The target was the phage gp6-like head-tail connector protein from an uncultured archaeon.

Target sequence: MATIFNTPQDVERAIAVIEWSRQYMEMNQAHISKIEYVQASLLLLRRAAGTTADLPEDRAQLVASTLKNCIKFHDLNSAEPIDPAWVSSLPALQGVRADWF

Starting minibinder: SEREEIEKEIKEVLKRMLKRRGLEKRLNSVFNIFLDSFGDHPEFVLRVAKIGEKLGLSPAEVFDRLYLKSNGDLEEEEEELEEEEQ

A model of the two together, with the target as the first chain:
């Protein structure tokens, strides 16, 4: 089991970020493999709502990779970047934001 | 090194694209996102950034084409961009 999130609130916030990206992908006709990848991560996180989403290592890697890419999409396409302090606080995303600032 | 020179050129292209949109202060973030995602292929990144600039695309639009609309075949995406440039 791997821990990606510190609190249940982090899981809720991750769901919101990934859902934003899913909607963006559908609006922009993303390749189906990208949409399926995002949907798999959303399924895992929604089942773990109210917890810290401790997952088997392979599924934790899927969710972490999904969230990292969704943060990139949000930062590139939104006027308001995701809070870098929050991103830096997440165990599985260490190093993602250190180079961005 | 040659890699460092290519990275400087990528940054200059991205800087021009962002400056046209009043977003130059986003340069470091955008540059690092491109390198984190495609940095194994710096010459490729430079080529597609230049084509994107000629086409009037934003860095976000170039990134979307390389990542969102691709099944992972970067060479195919470059060819599509080159066809639009013509």
């Amino acid at each position: 089991m791997a821990t990606i999130f510190n609190t249940p609130q982090d899981v809720e916030r991750a769901i919101a970020v990934i859902e934003w990206s899913r909607q963006y992908m559908e609006m922009n006709q993303a390749h189906i493999s990208k949409i399926e990848y995002v949907q798999a991560s959303l399924l895992l996180l929604r089942r773990a709502a109210g917890t810290t989403a401790d997952l088997p290592e392979d599924r934790a890697q899927l969710v972490a990779s999904t969230l990292k890419n969704c943060i990139k999409f949000h930062d590139l396409n939104s006027a308001e970047p995701i809070d870098p302090a929050w991103v830096s606080s997440l165990p599985a995303l260490q190093g993602v934001r250190a180079d961005w600032f | 090194s040659e890699r460092e020179e290519i990275e400087k050129e990528i940054k200059e292209v991205l800087k021009r694209m962002l400056k046209r949109r009043g977003l130059e202060k986003r340069l470091n973030s955008v540059f690092n996102i491109f390198l984190d995602s495609f940095g194994d292929h710096p010459e490729f990144v430079l080529r597609v950034a230049k084509i994107g600039e000629k086409l009037g695309l934003s860095p976000a639009e170039v990134f979307d084409r390389l990542y969102l609309k691709s099944n992972g075949d970067l060479e195919e995406e470059e060819e599509e961009l080159e066809e639009e440039e013509q």

All structures and binding effects described here were predicted by computation, not measured.

## Candidate 1: R26K+A60E+S70P

The starting design was the first baseline. Its R26 hydrogen-bonded to the backbone of target D75, A60 packed against target L76, and loop residue S70 grazed target H31 and K34. The variant was predicted to bind far more weakly than the baseline. No reliable pose emerged, and no single mutation could be blamed.

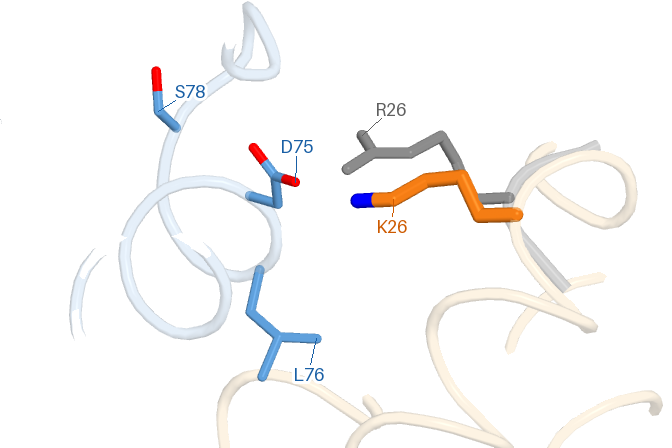
R26K near target D75, L76 and S78, with the old side chain gray, the new orange and target residues blue. These views use one predicted model apiece and draw its polar contacts as dashes; the discussion ignores those that don't recur across predictions.

## Candidate 2: F63Y

Binder F63, in helix 4, rested on target L76. Bearing F63Y, the binder was predicted to bind with about unchanged strength, so the baseline stayed. Tyrosine kept the contact, and its hydroxyl apparently added little.

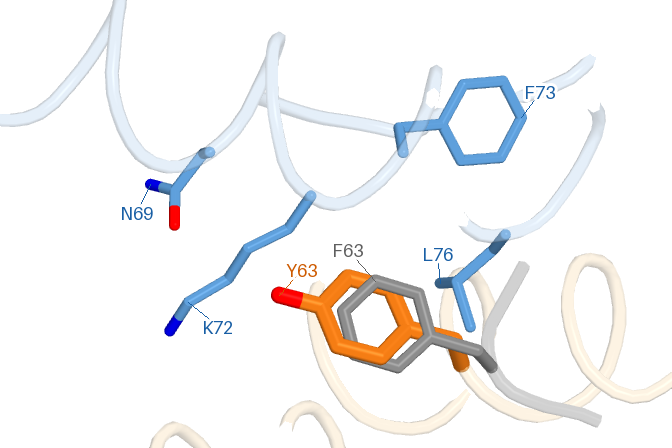
F63Y beside target N69, K72, F73 and L76.

## Candidate 3: R26A

This mutation shortened the helix 2 arginine that reached the backbone of target D75. Carrying R26A, the binder formed a far weaker predicted interaction than the baseline. Its placement became uncertain, perhaps because alanine's side chain cannot hydrogen-bond.

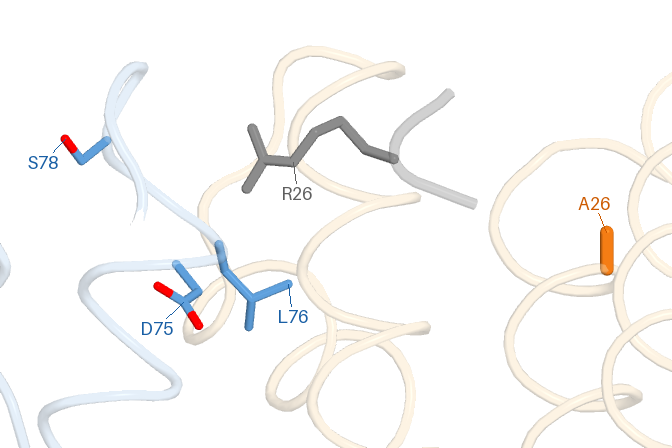
R26A, laid onto the earlier pose, near target D75, L76 and S78.

## Candidate 4: L35I+E61D+D64L

Binder L35 and E61 had no steady target contacts, while D64 hydrogen-bonded to target Y24. The variant's predicted grip neither tightened nor loosened appreciably, and it was not kept. L64 packed against target Y24, M25, N28 and F73, and D61 took over the bond to Y24. Binder Y67 gained target M25 but lost its packing on K34 and its bond to N69, so gains and losses may have cancelled.

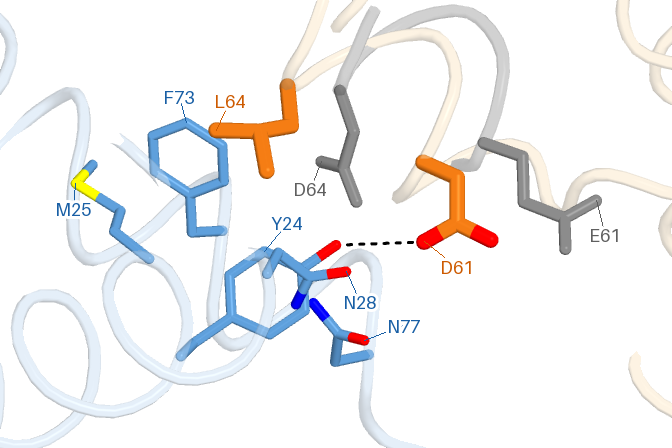
D64L and E61D with target Y24, M25, N28, F73 and N77.

## Candidate 5: N71Q

Binder loop residue N71 lay against target H31. The N71Q variant was predicted to bind far more weakly than the baseline. The model could not place it reliably; the longer side chain may have suited this loop poorly.

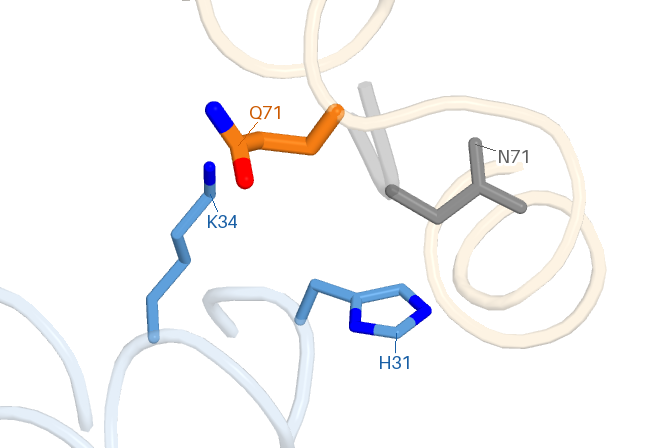
N71Q, laid onto the earlier pose, near target H31 and K34.

## Candidate 6: F63V

Valine replaced the binder ring that touched target L76. Bearing F63V, the binder was expected to bind much less strongly. No dependable pose remained. Since tyrosine was tolerated, the site probably needed a large, flat side chain.

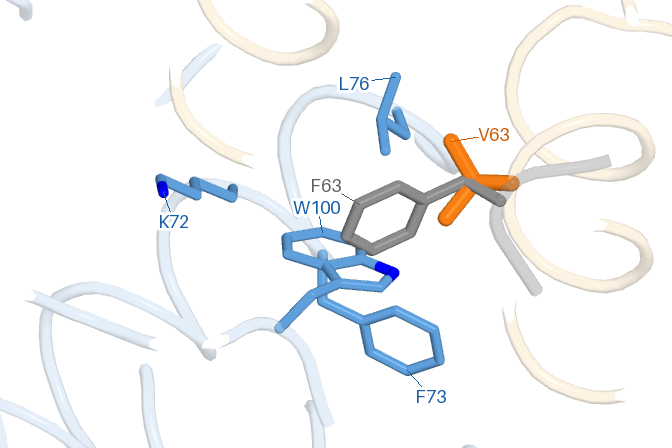
F63V near target K72, F73, L76 and W100.

## Candidate 7: D64L

Here binder D64, the hydrogen-bond partner of target Y24, changed alone. Carrying D64L, the binder formed a weaker predicted interaction than the baseline. Its pose was uncertain. In candidate 4, binder D61 may have compensated by bonding to Y24, although L35I was also present.

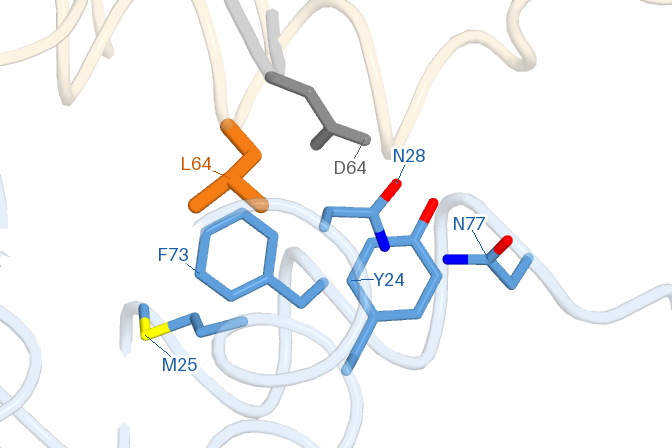
D64L near target Y24, M25, N28, F73 and N77.

## Candidate 8: I33M

Binder I33, in helix 2, packed against target K72, L76 and W100. The predicted grip of the I33M variant loosened. It had no well-defined pose; flexible methionine perhaps filled the space less snugly than branched isoleucine.

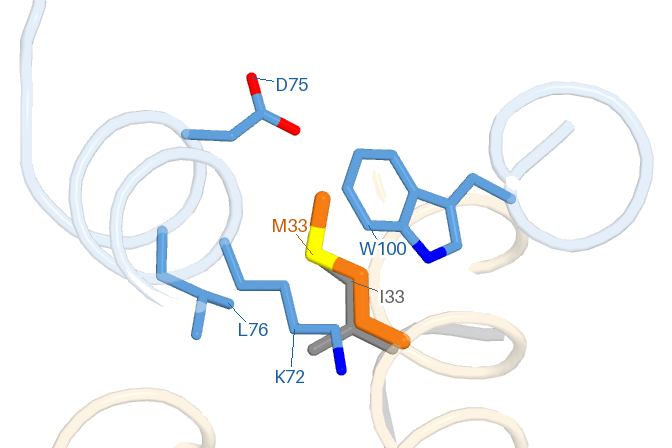
I33M among target K72, D75, L76 and W100.

## Candidate 9: S29R+D64F+N71G

Binder S29 only brushed target W100, D64 bonded to target Y24, and N71 leaned on target H31. The variant was predicted to bind far more tightly and became the baseline.

R29 hydrogen-bonded to the backbone of target D75 and S78 and packed on P81, while binder R26 traded its D75 bond for packing on S78. F64 spread over target Y24, M25, N28, A30 and F73, and G71 kept only a glancing contact with H31. Backbone bonding and burial of a largely nonpolar patch plausibly both helped, but no mutation was tested alone.

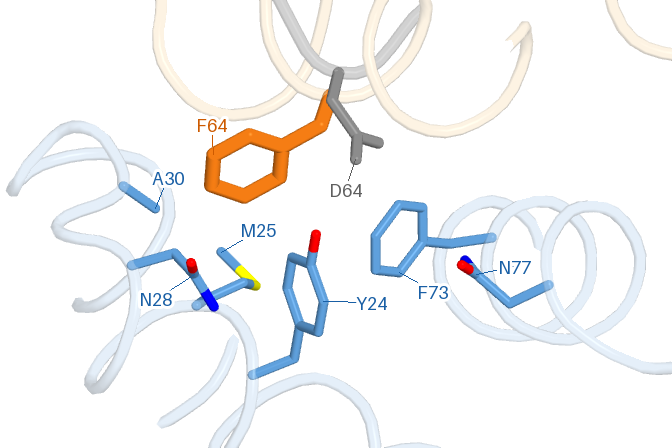
D64F with target Y24, M25, N28, A30, F73 and N77.

## Candidate 10: R29Q+V30E+K69E

Binder R29 bonded to the target backbone, V30 touched target L76, and K69 skimmed target N28 through H31. Bearing these mutations, the binder was predicted to bind much less strongly. No convincing pose was found. Losing arginine's reach or putting a charge against leucine could each have contributed.

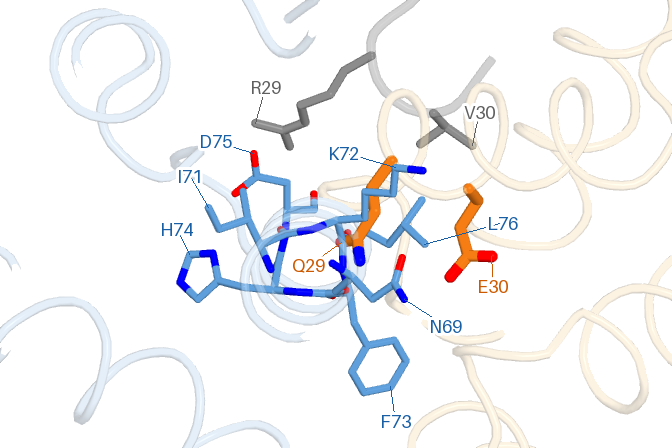
R29Q and V30E, laid onto the earlier pose, near target K72, F73, D75 and L76.

## Candidate 11: L68F

Binder L68, in helix 4, packed on target M25 and F73 and shared a backbone hydrogen bond with H31. Carrying L68F, the binder formed a stronger predicted interaction and became the baseline. F68 kept those contacts and added target N69, probably filling the site more completely.

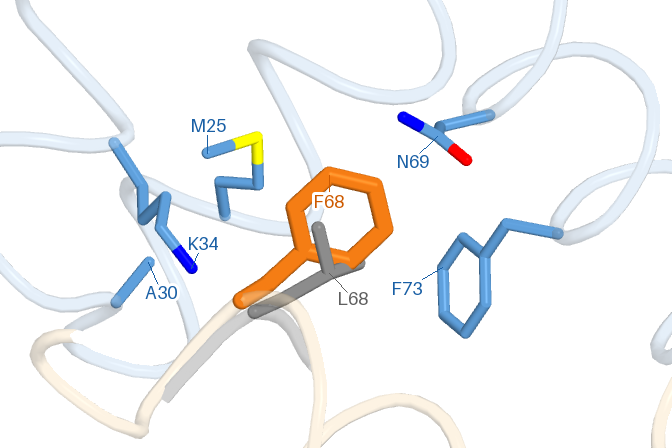
L68F with target M25, A30, K34, N69 and F73.

## Candidate 12: F63W

Binder F63 now touched target K72, F73 and L76. The predicted grip of the F63W variant tightened, making it the baseline. W63 also reached target N69, and its broader ring apparently outweighed the loss of a bond from binder R26 to the backbone of target S78.

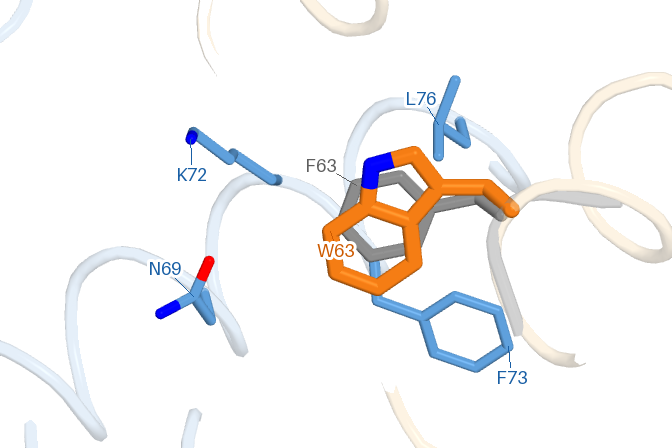
F63W against target N69, K72, F73 and L76.

## Candidate 13: I33D+F64V+S70Y

Binder I33 packed on target K72, D75, L76 and W100, F64 covered the patch around target M25, and S70 made a backbone hydrogen bond with target K34. The variant was predicted to bind far more weakly than the baseline. It lacked a trustworthy pose. A charge at 33 and a smaller residue at 64 were plausible but unseparated causes.

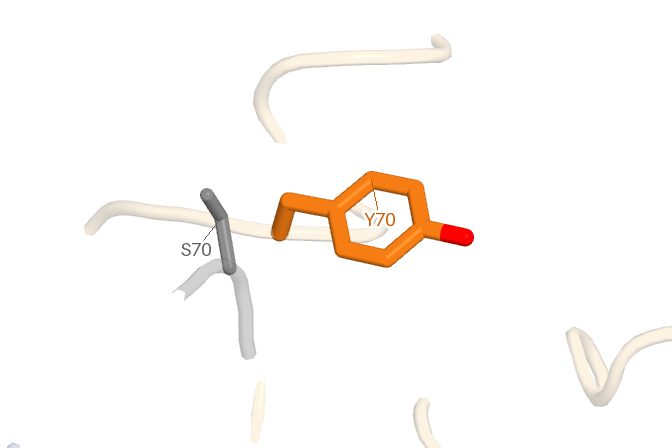
S70Y, laid onto the earlier pose, with no target residue close enough to draw.

## Candidate 14: S37G+F64M+F68H

Binder S37 hydrogen-bonded to target K72, while F64 and F68 shared target M25 and F73. Bearing these mutations, the binder was expected to bind much less strongly. G37 lost the bond, M64 retained only M25 and F73, and H68 instead touched target H31 and bonded to S33. Reduced nonpolar packing was one likely cost.

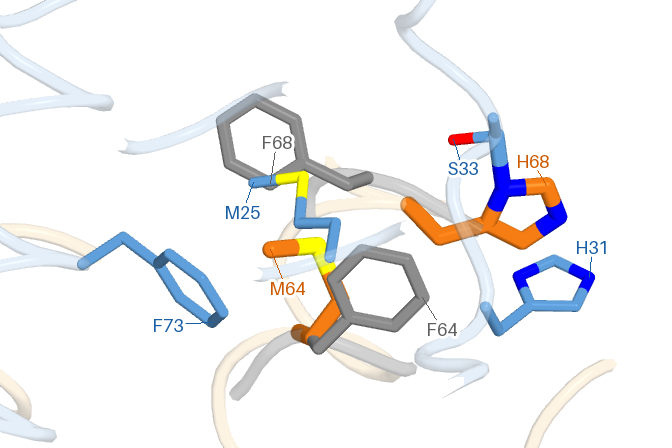
F68H and F64M near target M25, H31, S33 and F73, with the old binder laid onto the new pose.

## Candidate 15: A60Y

Binder A60, in helix 4, touched target L76. Carrying A60Y, the binder formed a weaker predicted interaction than the baseline. Y60 added target Y24, F73 and N77, but binder R26 and R29 lost their contacts with target A79. The bulk may have nudged helix 2 away from that loop.

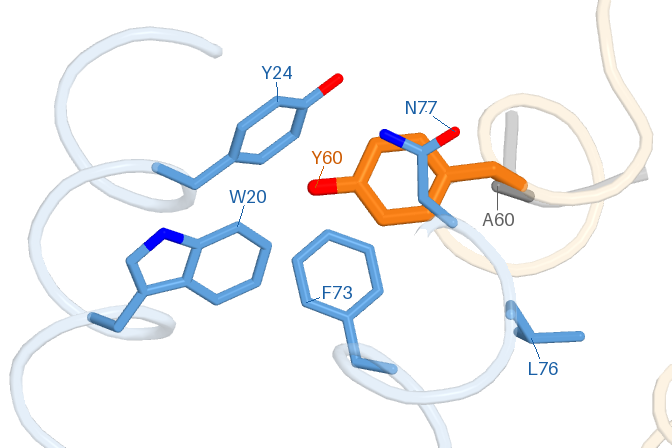
A60Y near target W20, Y24, F73, L76 and N77.

## Candidate 16: F68L

This mutation restored leucine where binder F68 met target M25 and F73. The variant's predicted grip loosened greatly. L68 kept the same partners, but binder Y67 and S70 lost hydrogen bonds to target N69 and K34, respectively. The ring may therefore have helped position its neighbors.

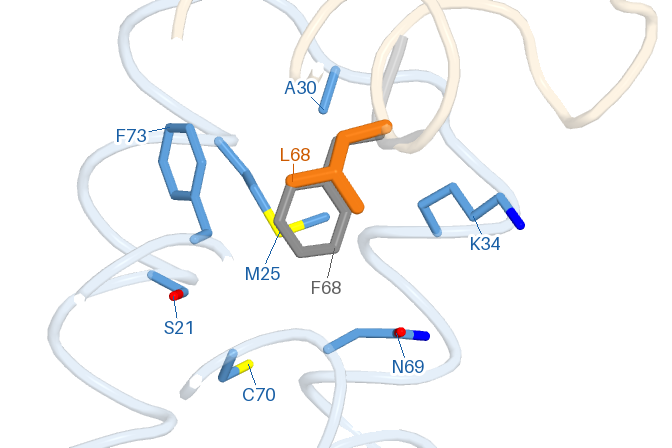
F68L with target M25, A30, K34, N69 and F73.

## Candidate 17: W63I

Binder W63 spanned target N69, K72, F73 and L76. The W63I variant was predicted to bind far more weakly than the baseline. I63 touched only target L76 and W100, and W100 exchanged binder N32 and I33 for S37 and Y67. Like valine, isoleucine apparently could not replace an aromatic ring here.

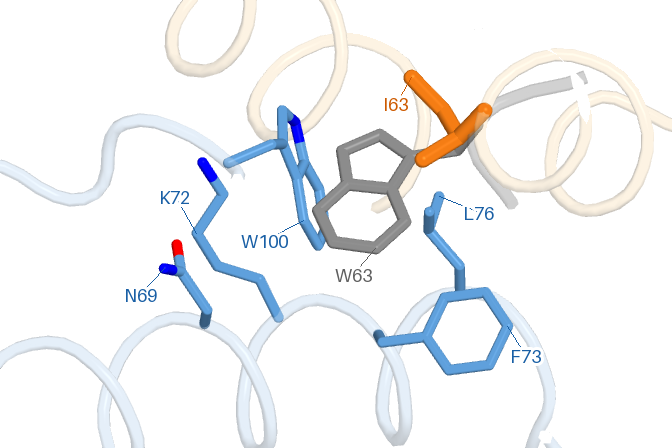
W63I near target N69, K72, F73, L76 and W100.

## Candidate 18: N32P

Binder N32, in helix 2, bonded to the backbone of target D99 and packed on D99 and W100. Bearing N32P, the binder was predicted to bind about as strongly, and the baseline stayed. P32 retained only W100, suggesting that the D99 contacts were dispensable.

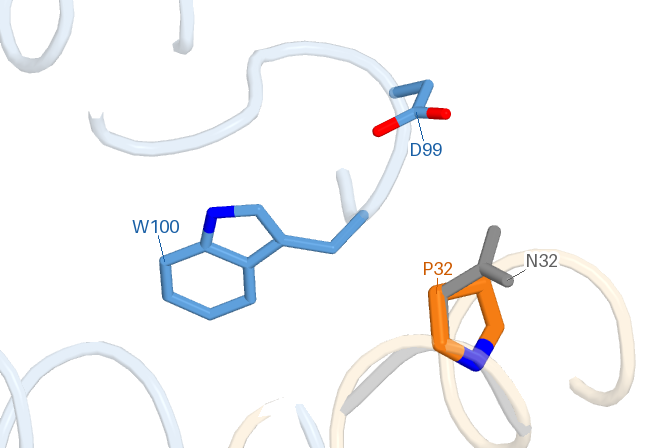
N32P beside target D99 and W100.

## What the predictions favored

The best design was candidate 12, carrying S29R+F63W+D64F+L68F+N71G, and it was predicted to bind far more tightly than the start.

Final sequence: SEREEIEKEIKEVLKRMLKRRGLEKRLNRVFNIFLDSFGDHPEFVLRVAKIGEKLGLSPAEVWFRLYFKSGGDLEEEEEELEEEEQ

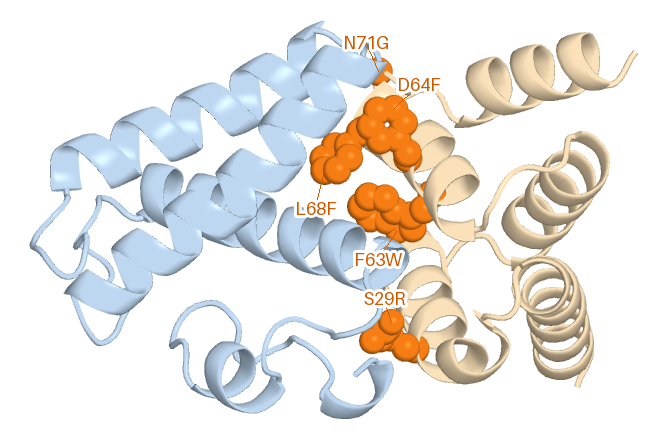
The final complex, with the target pale blue, the binder pale orange and side chains that differ from the start as orange spheres.

The predictions favored three aromatic residues on binder helix 4, all meeting target F73. Tryptophan at 63 and phenylalanine at 68 each helped as single mutations, whereas phenylalanine at 64, like arginine at 29 and glycine at 71, arrived in a group. Just beyond the rings' core contacts, binder Y67 and S70 supplied hydrogen bonds to target N69 and K34.

On binder helix 2, the favored design had arginines at 26 and 29 along target D75 to P81, nonpolar V30, I33 and F34 against target L76, and D36 forming salt bridges with target K68 and K72. Binder position 32 tolerated even proline.

The predictions argued against valine or isoleucine at binder position 63, leucine at 68, leucine alone at 64, methionine at 33 and tyrosine at 60. In the starting design, they also disfavored alanine at 26 and glutamine at 71.